# Designing a minibinder against chorismate mutase

The starting design is a helical minibinder of 85 residues that rests its first and fourth helices against chorismate mutase from Rhodobacterales. All structures and binding outcomes here come from computer prediction, with nothing measured in the laboratory.

Target sequence: MARPAPETIETMADLRVCIDEIDSALVALLAERERYTNRAPALKAREGIAARAPGRIEAVLGHVRDKAAAGGLDPDLAEAMWRIMIETVIAREERVIGTEGKDG

Starting design: SPEEELIDEFEAALTEILINAVDIVAAARTDLAAAERILARTSRIAERMADRFDRTGGSRIVKNRLDAIREQHGFGRRVVERARQ

The two are predicted to dock like this:
Amino acid sequence: MARPAPETIETMADLRVCIDEIDSALVALLAERERYTNRAPALKAREGIAARAPGRIEAVLGHVRDKAAAGGLDPDLAEAMWRIMIETVIAREERVIGTEGKDG
Amino acid sequence: SPEEELIDEFEAALTEILINAVDIVAAARTDLAAAERILARTSRIAERMADRFDRTGGSRIVKNRLDAIREQHGFGRRVVERARQ
Repeated sequence: MARPAPETIETMADLRVCIDEIDSALVALLAERERYTNRAPALKAREGIAARAPGRIEAVLGHVRDKAAAGGLDPDLAEAMWRIMIETVIAREERVIGTEGKDG
Repeated sequence: SPEEELIDEFEAALTEILINAVDIVAAARTDLAAAERILARTSRIAERMADRFDRTGGSRIVKNRLDAIREQHGFGRRVVERARQ
């Protein structure tokens, strides 16, 4: 990236510009993620997969923790963030497609 | 309806535990006593909701919410356990 290294930044104003750019990119990726997860209810219903799939949840959280550790992000923080998103999505899906189906 | 109110009650409890887990993660490495106090609060929430379910039952949605509450409380417990090491 073309952003200055953190240790070279001398003002909070300059630091905040960098953080705001990163946050914009993060939100764009989360929006993309949401477009894909919005597809899931229809596919789950078709394949008989429940909105809540404990094995899949465990796999997702494990993957997120592994990526966080490799990149130097606190894995506990990463897991906490993903748990909020996952639970929100699952609750919404269950109100729409119910609770029937298998772990997947 | 009574079922929707029950679902909302369990969802509110889950949301509270999810938010408190953020505070646990923030405190665990620098103020373990604070993290443990927050964990104790979420333990009481999880126990209250389990007791609620035992008394009233509920749909599979309500049961799934209870399972999520237990899992989220477990995450907070594991964060504290890791910080103790």

On the binder's first helix, Asp8 and Glu11 form salt bridges with target Arg95, while Leu18 and Val25 pack against the target's helical surface. On the fourth, Phe75 lies across target Glu79, Ala80 and Arg83, and binder Arg65, Glu71 and Arg82 pair with target Glu94, Arg83 and Asp76, respectively.

Each round makes replacements in the incumbent, the best design so far, and is compared with it.

## 1. What does E11I/N64H/R65V/F75L do?

Predicted binding is weaker, and the variant has no reliable placement on the target. Binder Glu11 and Arg65 give up the charges that pair with target Arg95 and Glu94. Binder Asn64, hydrogen-bonded to that same glutamate, and the packing ring of Phe75 also go. The lost charge pairs may matter, but no replacement is tested alone.

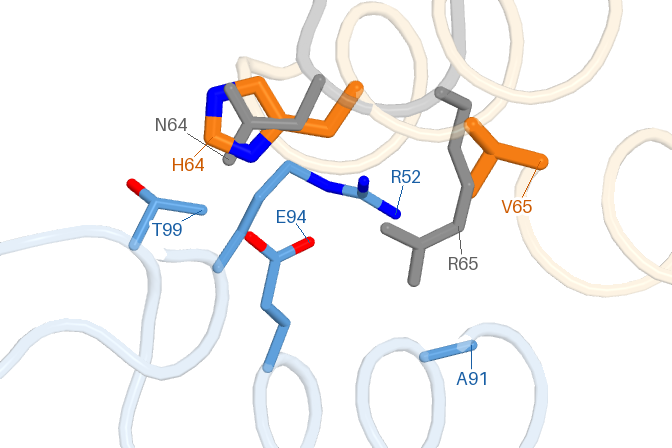
N64H and R65V near target Arg52, Ala91, Glu94 and Thr99, with old side chains gray, new ones orange and target residues blue. Each close-up shows one of several predicted models, with close polar atoms joined by dashes; the text follows the consensus of the predictions, so the two can differ.

## 2. How does L14Y/N64R fare?

It comes out behind in the prediction, without a dependable binding arrangement. Binder Leu14 only grazes target Glu87, and Asn64 lies against target Arg52. Tyrosine may crowd the first site, or the new arginine may be repelled at the second.

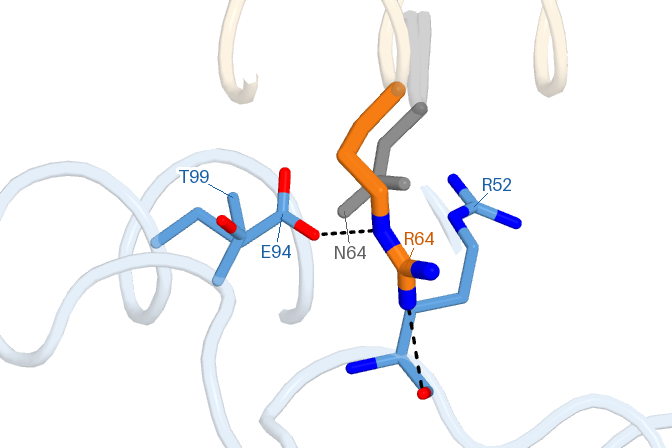
N64R beside target Arg52, Glu94 and Thr99.

## 3. What follows from Q72Y/F75Y?

Predicted affinity falls, and the docking becomes uncertain. In the incumbent, binder Gln72 brushes target Arg83 and Phe75 packs beside it. The tyrosines add bulk at 72 and a hydroxyl at 75, either of which might fit poorly.

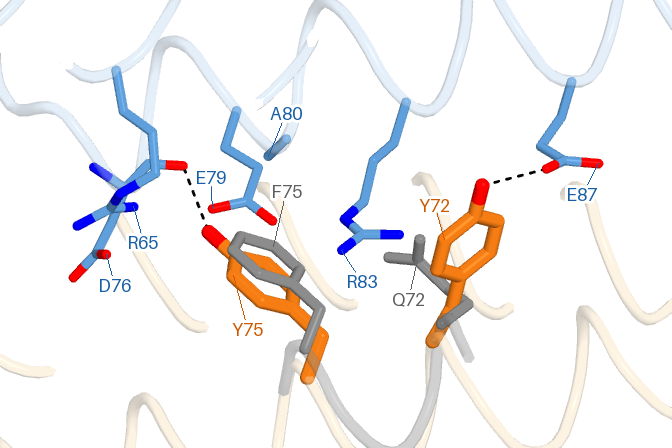
F75Y and Q72Y with target Asp76, Glu79, Ala80, Arg83 and Glu87.

## 4. What happens with Q72N?

Predicted binding is much stronger, and this variant becomes the incumbent. Where glutamine hardly reaches target Arg83, binder Asn72 hydrogen-bonds to both Arg83 and Glu87. An amide can donate and accept hydrogen bonds, which suits these oppositely charged neighbors, and the shorter side chain apparently positions it better.

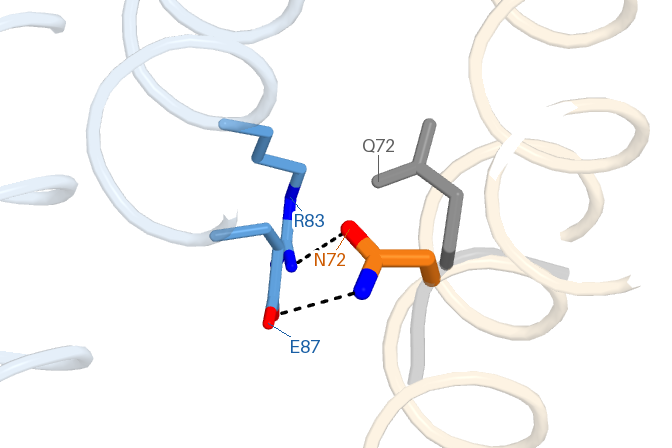
Q72N beside target Arg83 and Glu87.

## 5. What is the effect of K63Q?

Predicted affinity is essentially unchanged, so the incumbent stays. Neither lysine nor glutamine at binder position 63 keeps contact with the target. Binder Leu14 gains packing on target Glu87, to no evident benefit.

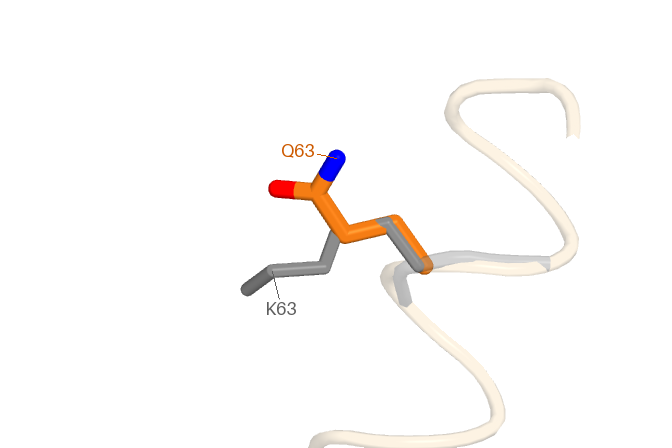
K63Q, with no target residue near enough to draw.

## 6. How does I7L/T56V compare?

The pair is predicted to boost binding and is carried forward. Binder Leu7 now skims target Arg95, which isoleucine does not, while position 56 stays out of contact. Binder Ile61 also gains packing on target Glu94. A subtly better fit is plausible, though neither replacement can be credited separately.

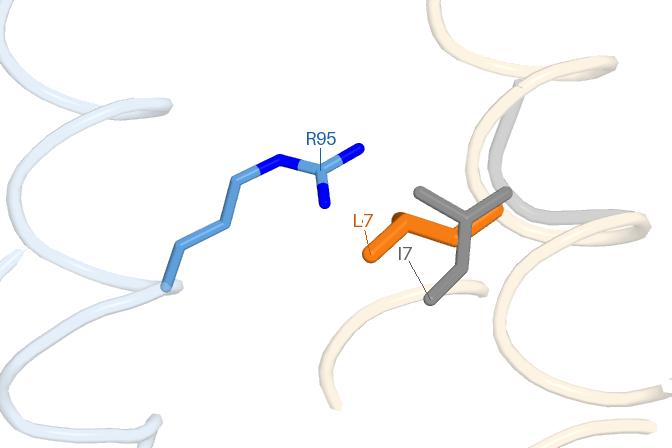
I7L beside target Arg95.

## 7. What does D8P/I61M/N64A/F75E bring?

Predicted affinity falls sharply, and no convincing complex emerges. Proline removes binder Asp8's salt bridge to target Arg95 and may distort the helix. Alanine cannot make Asn64's hydrogen bond to target Glu94, and methionine reshapes the side chain facing target Thr99. Glutamate replaces Phe75's ring with a negative charge near target Glu79, a likely source of repulsion.

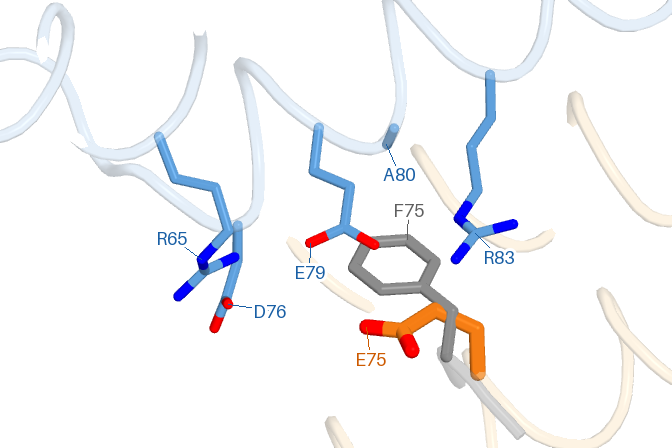
F75E with target Asp76, Glu79, Ala80 and Arg83.

## 8. How does A21L fare?

Predicted binding is weaker, and the incumbent is kept. Binder Ala21 has no lasting target contact, and leucine makes only a glancing one with target Arg83. The contacts do not explain the decline.

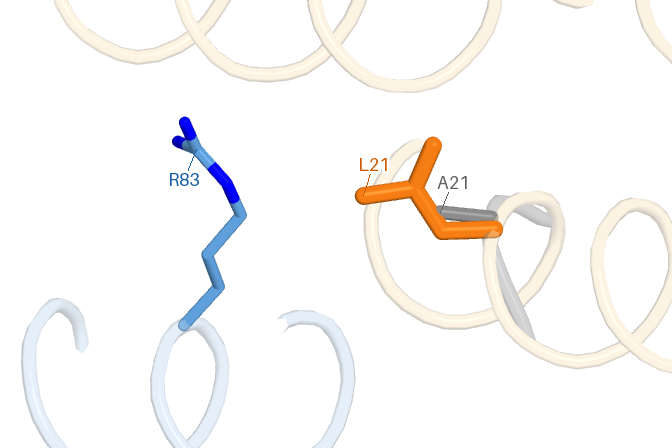
A21L beside target Arg83.

## 9. What comes of E11S/R29E/N72I/F75L?

The variant comes out far behind in the prediction, with its position on the target unresolved. Binder Glu11 loses the charge that pairs with target Arg95, and the loop residue Arg29, paired with target Asp74, has its charge reversed. Isoleucine cannot supply Asn72's side-chain hydrogen bonds, and leucine offers less surface than Phe75. Round 4 makes position 72 a suspect, but any of these could contribute.

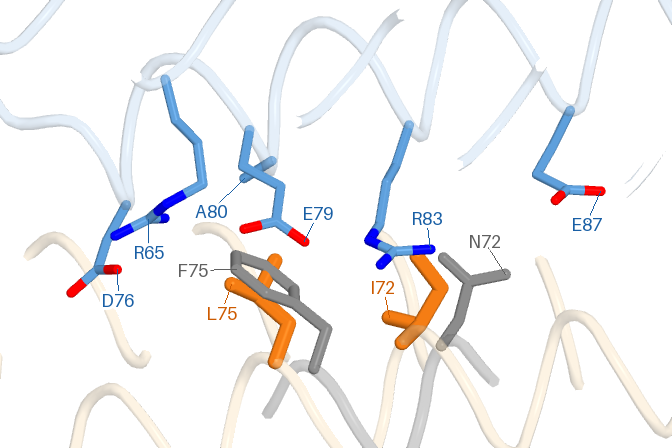
F75L and N72I with target Glu79, Ala80, Arg83 and Glu87.

## 10. What does L7K/L18N do?

It is predicted to diminish binding greatly, leaving no trustworthy docked arrangement. Binder Leu18 packs on target Ile84 and against Arg83 and Glu87, a patch where polar asparagine probably fits poorly. Lysine at binder position 7 could also repel target Arg95.

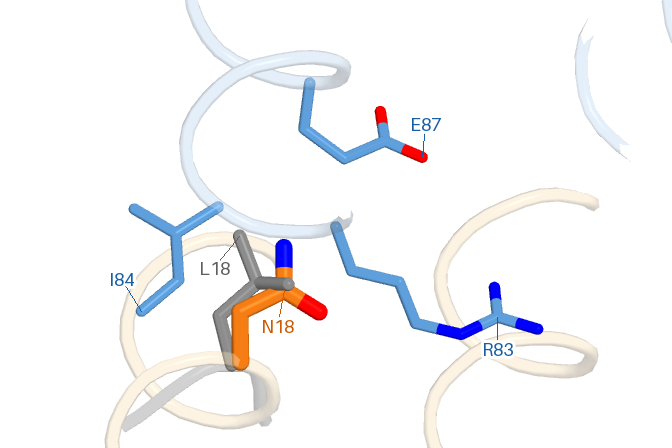
L18N with target Arg83, Ile84 and Glu87.

## 11. What happens with T42S?

Predicted binding holds about level, and the incumbent remains. Position 42, on the binder's second helix, has no persistent target contact with either side chain, so losing a methyl group there seems to matter little.

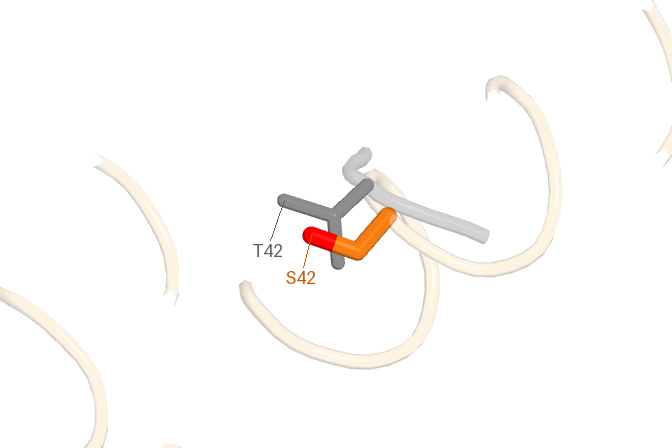
T42S, with no target residue within drawing range.

## 12. How does E16D/F53P/I61L/K63Q compare?

Predicted affinity rises, making this the incumbent. Binder Leu61 packs on target Glu94 and Thr99 as isoleucine does, and the other replaced positions stay clear of the target. Binder Arg65 gains a hydrogen bond to the backbone of target Ala91, which may account for the gain. K63Q alone is neutral in round 5, but the individual contributions here are unknown.

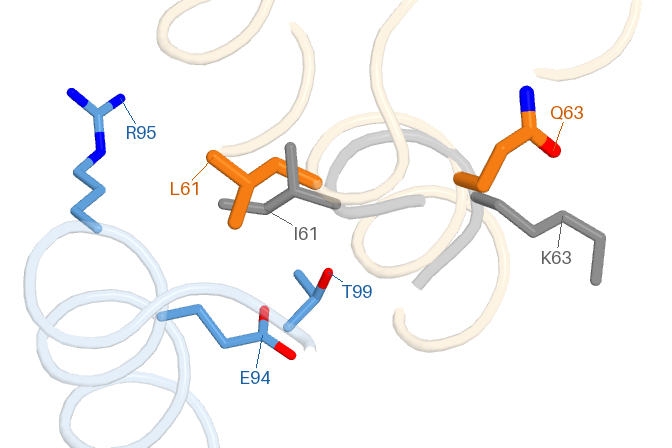
I61L and K63Q with target Glu94, Arg95 and Thr99.

## 13. What follows from E3D/A21L/T42S/I69M?

The set comes out ahead in the prediction and is carried forward. Of the new side chains, only Leu21 reaches the target, lightly touching Ala80 and Arg83. Binder Asn72 gains packing on target Glu87, though binder Glu71 now sits near that like charge. Binder Leu14 and Asn64 stop packing on target Glu87 and Glu94, respectively.

These mixed shifts give no clear explanation. A21L alone lowers predicted affinity in round 8, so either its effect depends on context or its companions outweigh it.

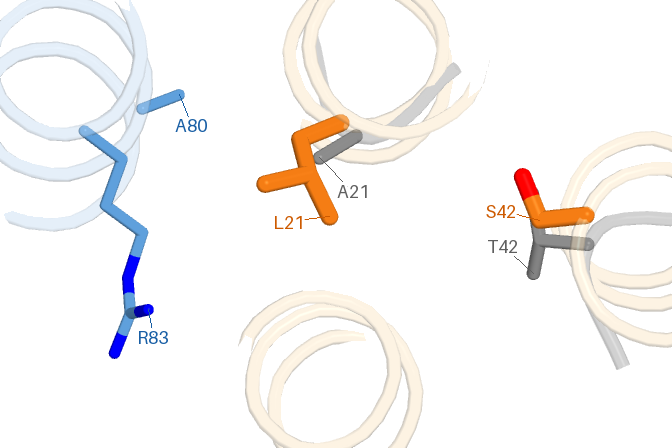
A21L and T42S with target Ala80 and Arg83.

## 14. What is the effect of E11K/R29F/A68D/V79T?

Predicted binding is far weaker, and the binder's placement is in doubt. Lysine turns Glu11's attraction to target Arg95 into likely repulsion. Binder Asp68 adds negative charge near target Glu87, and Thr79 adds polarity where valine packs on target Asp76. Binder Arg29 has no steady contact to lose in this incumbent.

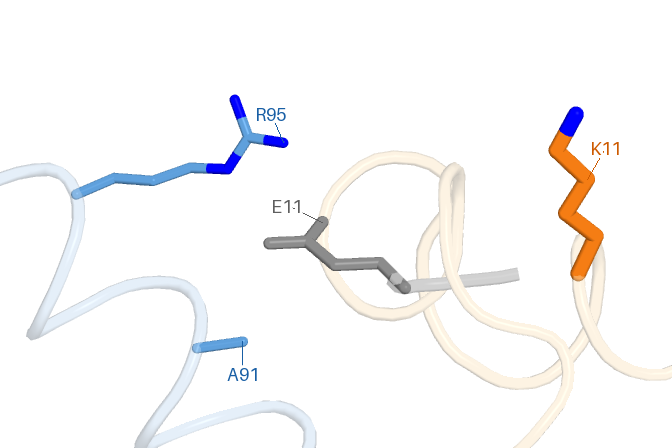
E11K near target Ala91 and Arg95, with the variant overlaid on the earlier design's pose.

## 15. What does N64K bring?

Predicted affinity stays about the same, and the incumbent is retained. Binder Asn64's hydrogen bond to target Glu94 gives way to lysine packing on target Thr99, while binder Leu61 gains contact with target Arg95. The bond therefore looks replaceable, and a long positive side chain seems tolerable here, which cautions against blaming N64R alone for round 2.

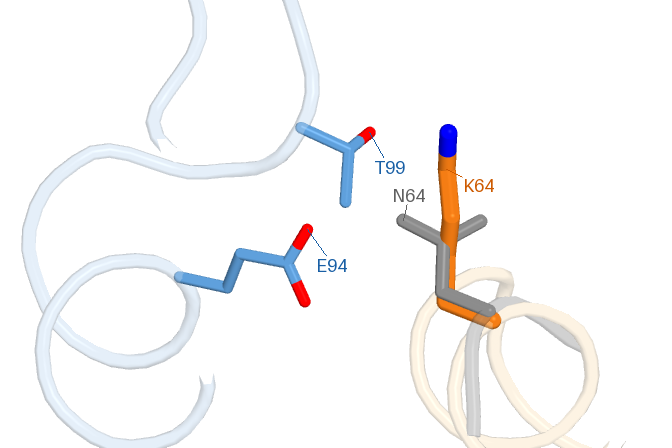
N64K beside target Glu94 and Thr99.

## 16. How does R60A/E71W/F75L/R78M fare?

The prediction puts it far behind. Binder Trp71 packs on target Ile57, Leu61 and Arg83 and hydrogen-bonds to target Glu58, but gives up Glu71's salt bridge with Arg83. Binder Leu75 keeps contact with target Glu79 and Arg83 while losing Asp76 and Ala80, although binder Leu21 now packs on that alanine.

Binder Ala60 still meets target Thr99, and Met78 removes a positive charge near target Arg83. The new packing and relieved repulsion apparently fail to offset the losses.

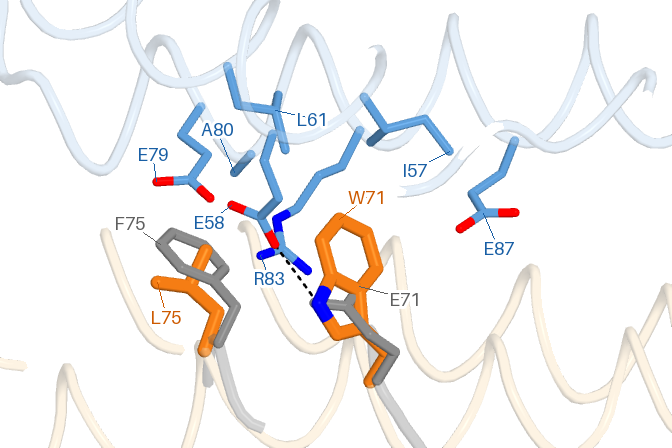
F75L and E71W with target Ile57, Glu58, Leu61, Glu79, Ala80 and Arg83.

## 17. What comes of E4T/L7Y/R29E/L61P?

Predicted affinity drops steeply, so the incumbent stands. Binder Tyr7 still packs on target Arg95, Thr4 loses a faint contact with it, and Glu29 stays out of contact. Binder Pro61 keeps target Thr99 but loses Glu94.

Binder Arg65 also loses its packing and backbone hydrogen bond with target Ala91, and it trades one like-charged neighbor, target Arg95, for another, Arg52. Binder Asn64 and Glu71 now engage that Arg52 too. Proline may distort the fourth helix and shift this region, though it is not tested alone.

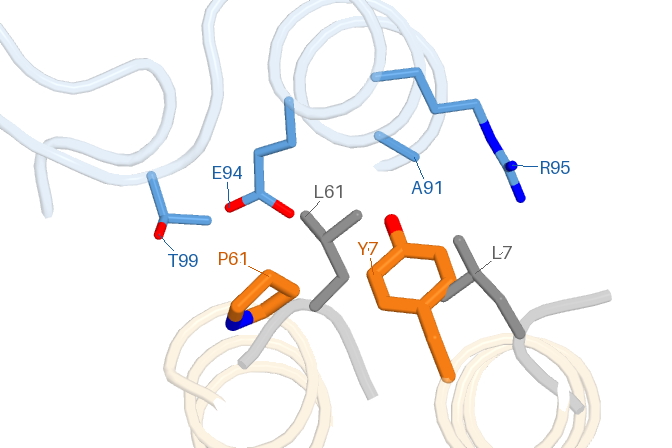
L61P and L7Y with target Ala91, Glu94, Arg95 and Thr99.

## The resulting design

The best design comes from round 13 and accumulates the replacements of rounds 4, 6, 12 and 13. Its predicted binding is much stronger than the starting design's, and its interface is modelled with confidence.

Final design: SPDEELLDEFEAALTDILINLVDIVAAARTDLAAAERILARSSRIAERMADRPDRVGGSRLVQNRLDAMRENHGFGRRVVERARQ

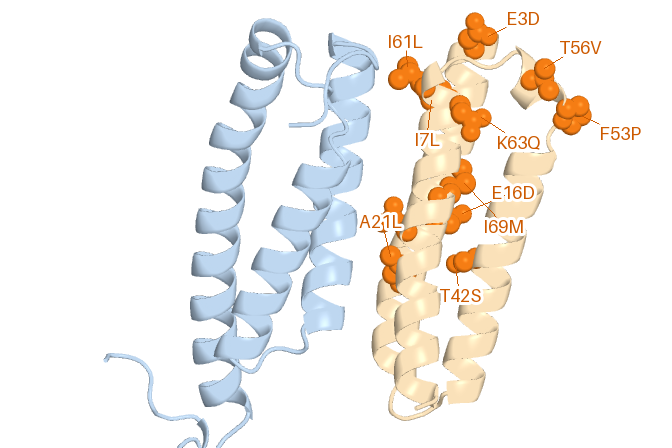
The whole final complex, with the target pale blue, the binder pale orange and side chains that differ from the start as orange spheres.

## What this target wants from a binder

The predictions most clearly favor a short amide, asparagine, at binder position 72, hydrogen-bonding to target Arg83 and Glu87.

Other preferences rest on modelled contacts and grouped replacements, so they are less certain. The favored designs keep acidic side chains at binder positions 8 and 11 for target Arg95, and at 71 for target Arg83. They keep arginine at binder position 65 for target Glu94 and Ala91, and at 82 for target Asp76. Nonpolar packing comes from binder Phe75 over target Ala80, Leu18 on target Ile84, Val25 and Val79 around target Asp76, Leu7 against target Arg95, and Leu61 against target Glu94 and Thr99. Binder positions 42, 63 and 64 tolerate the single replacements tried.

The predictions argue against removing or reversing the paired charges, making Leu18 polar, and placing proline at interface positions 8 or 61. Every variant that replaces Phe75 also has weaker predicted binding, though always alongside other changes. Extra bulk and new contacts do not by themselves ensure higher predicted affinity.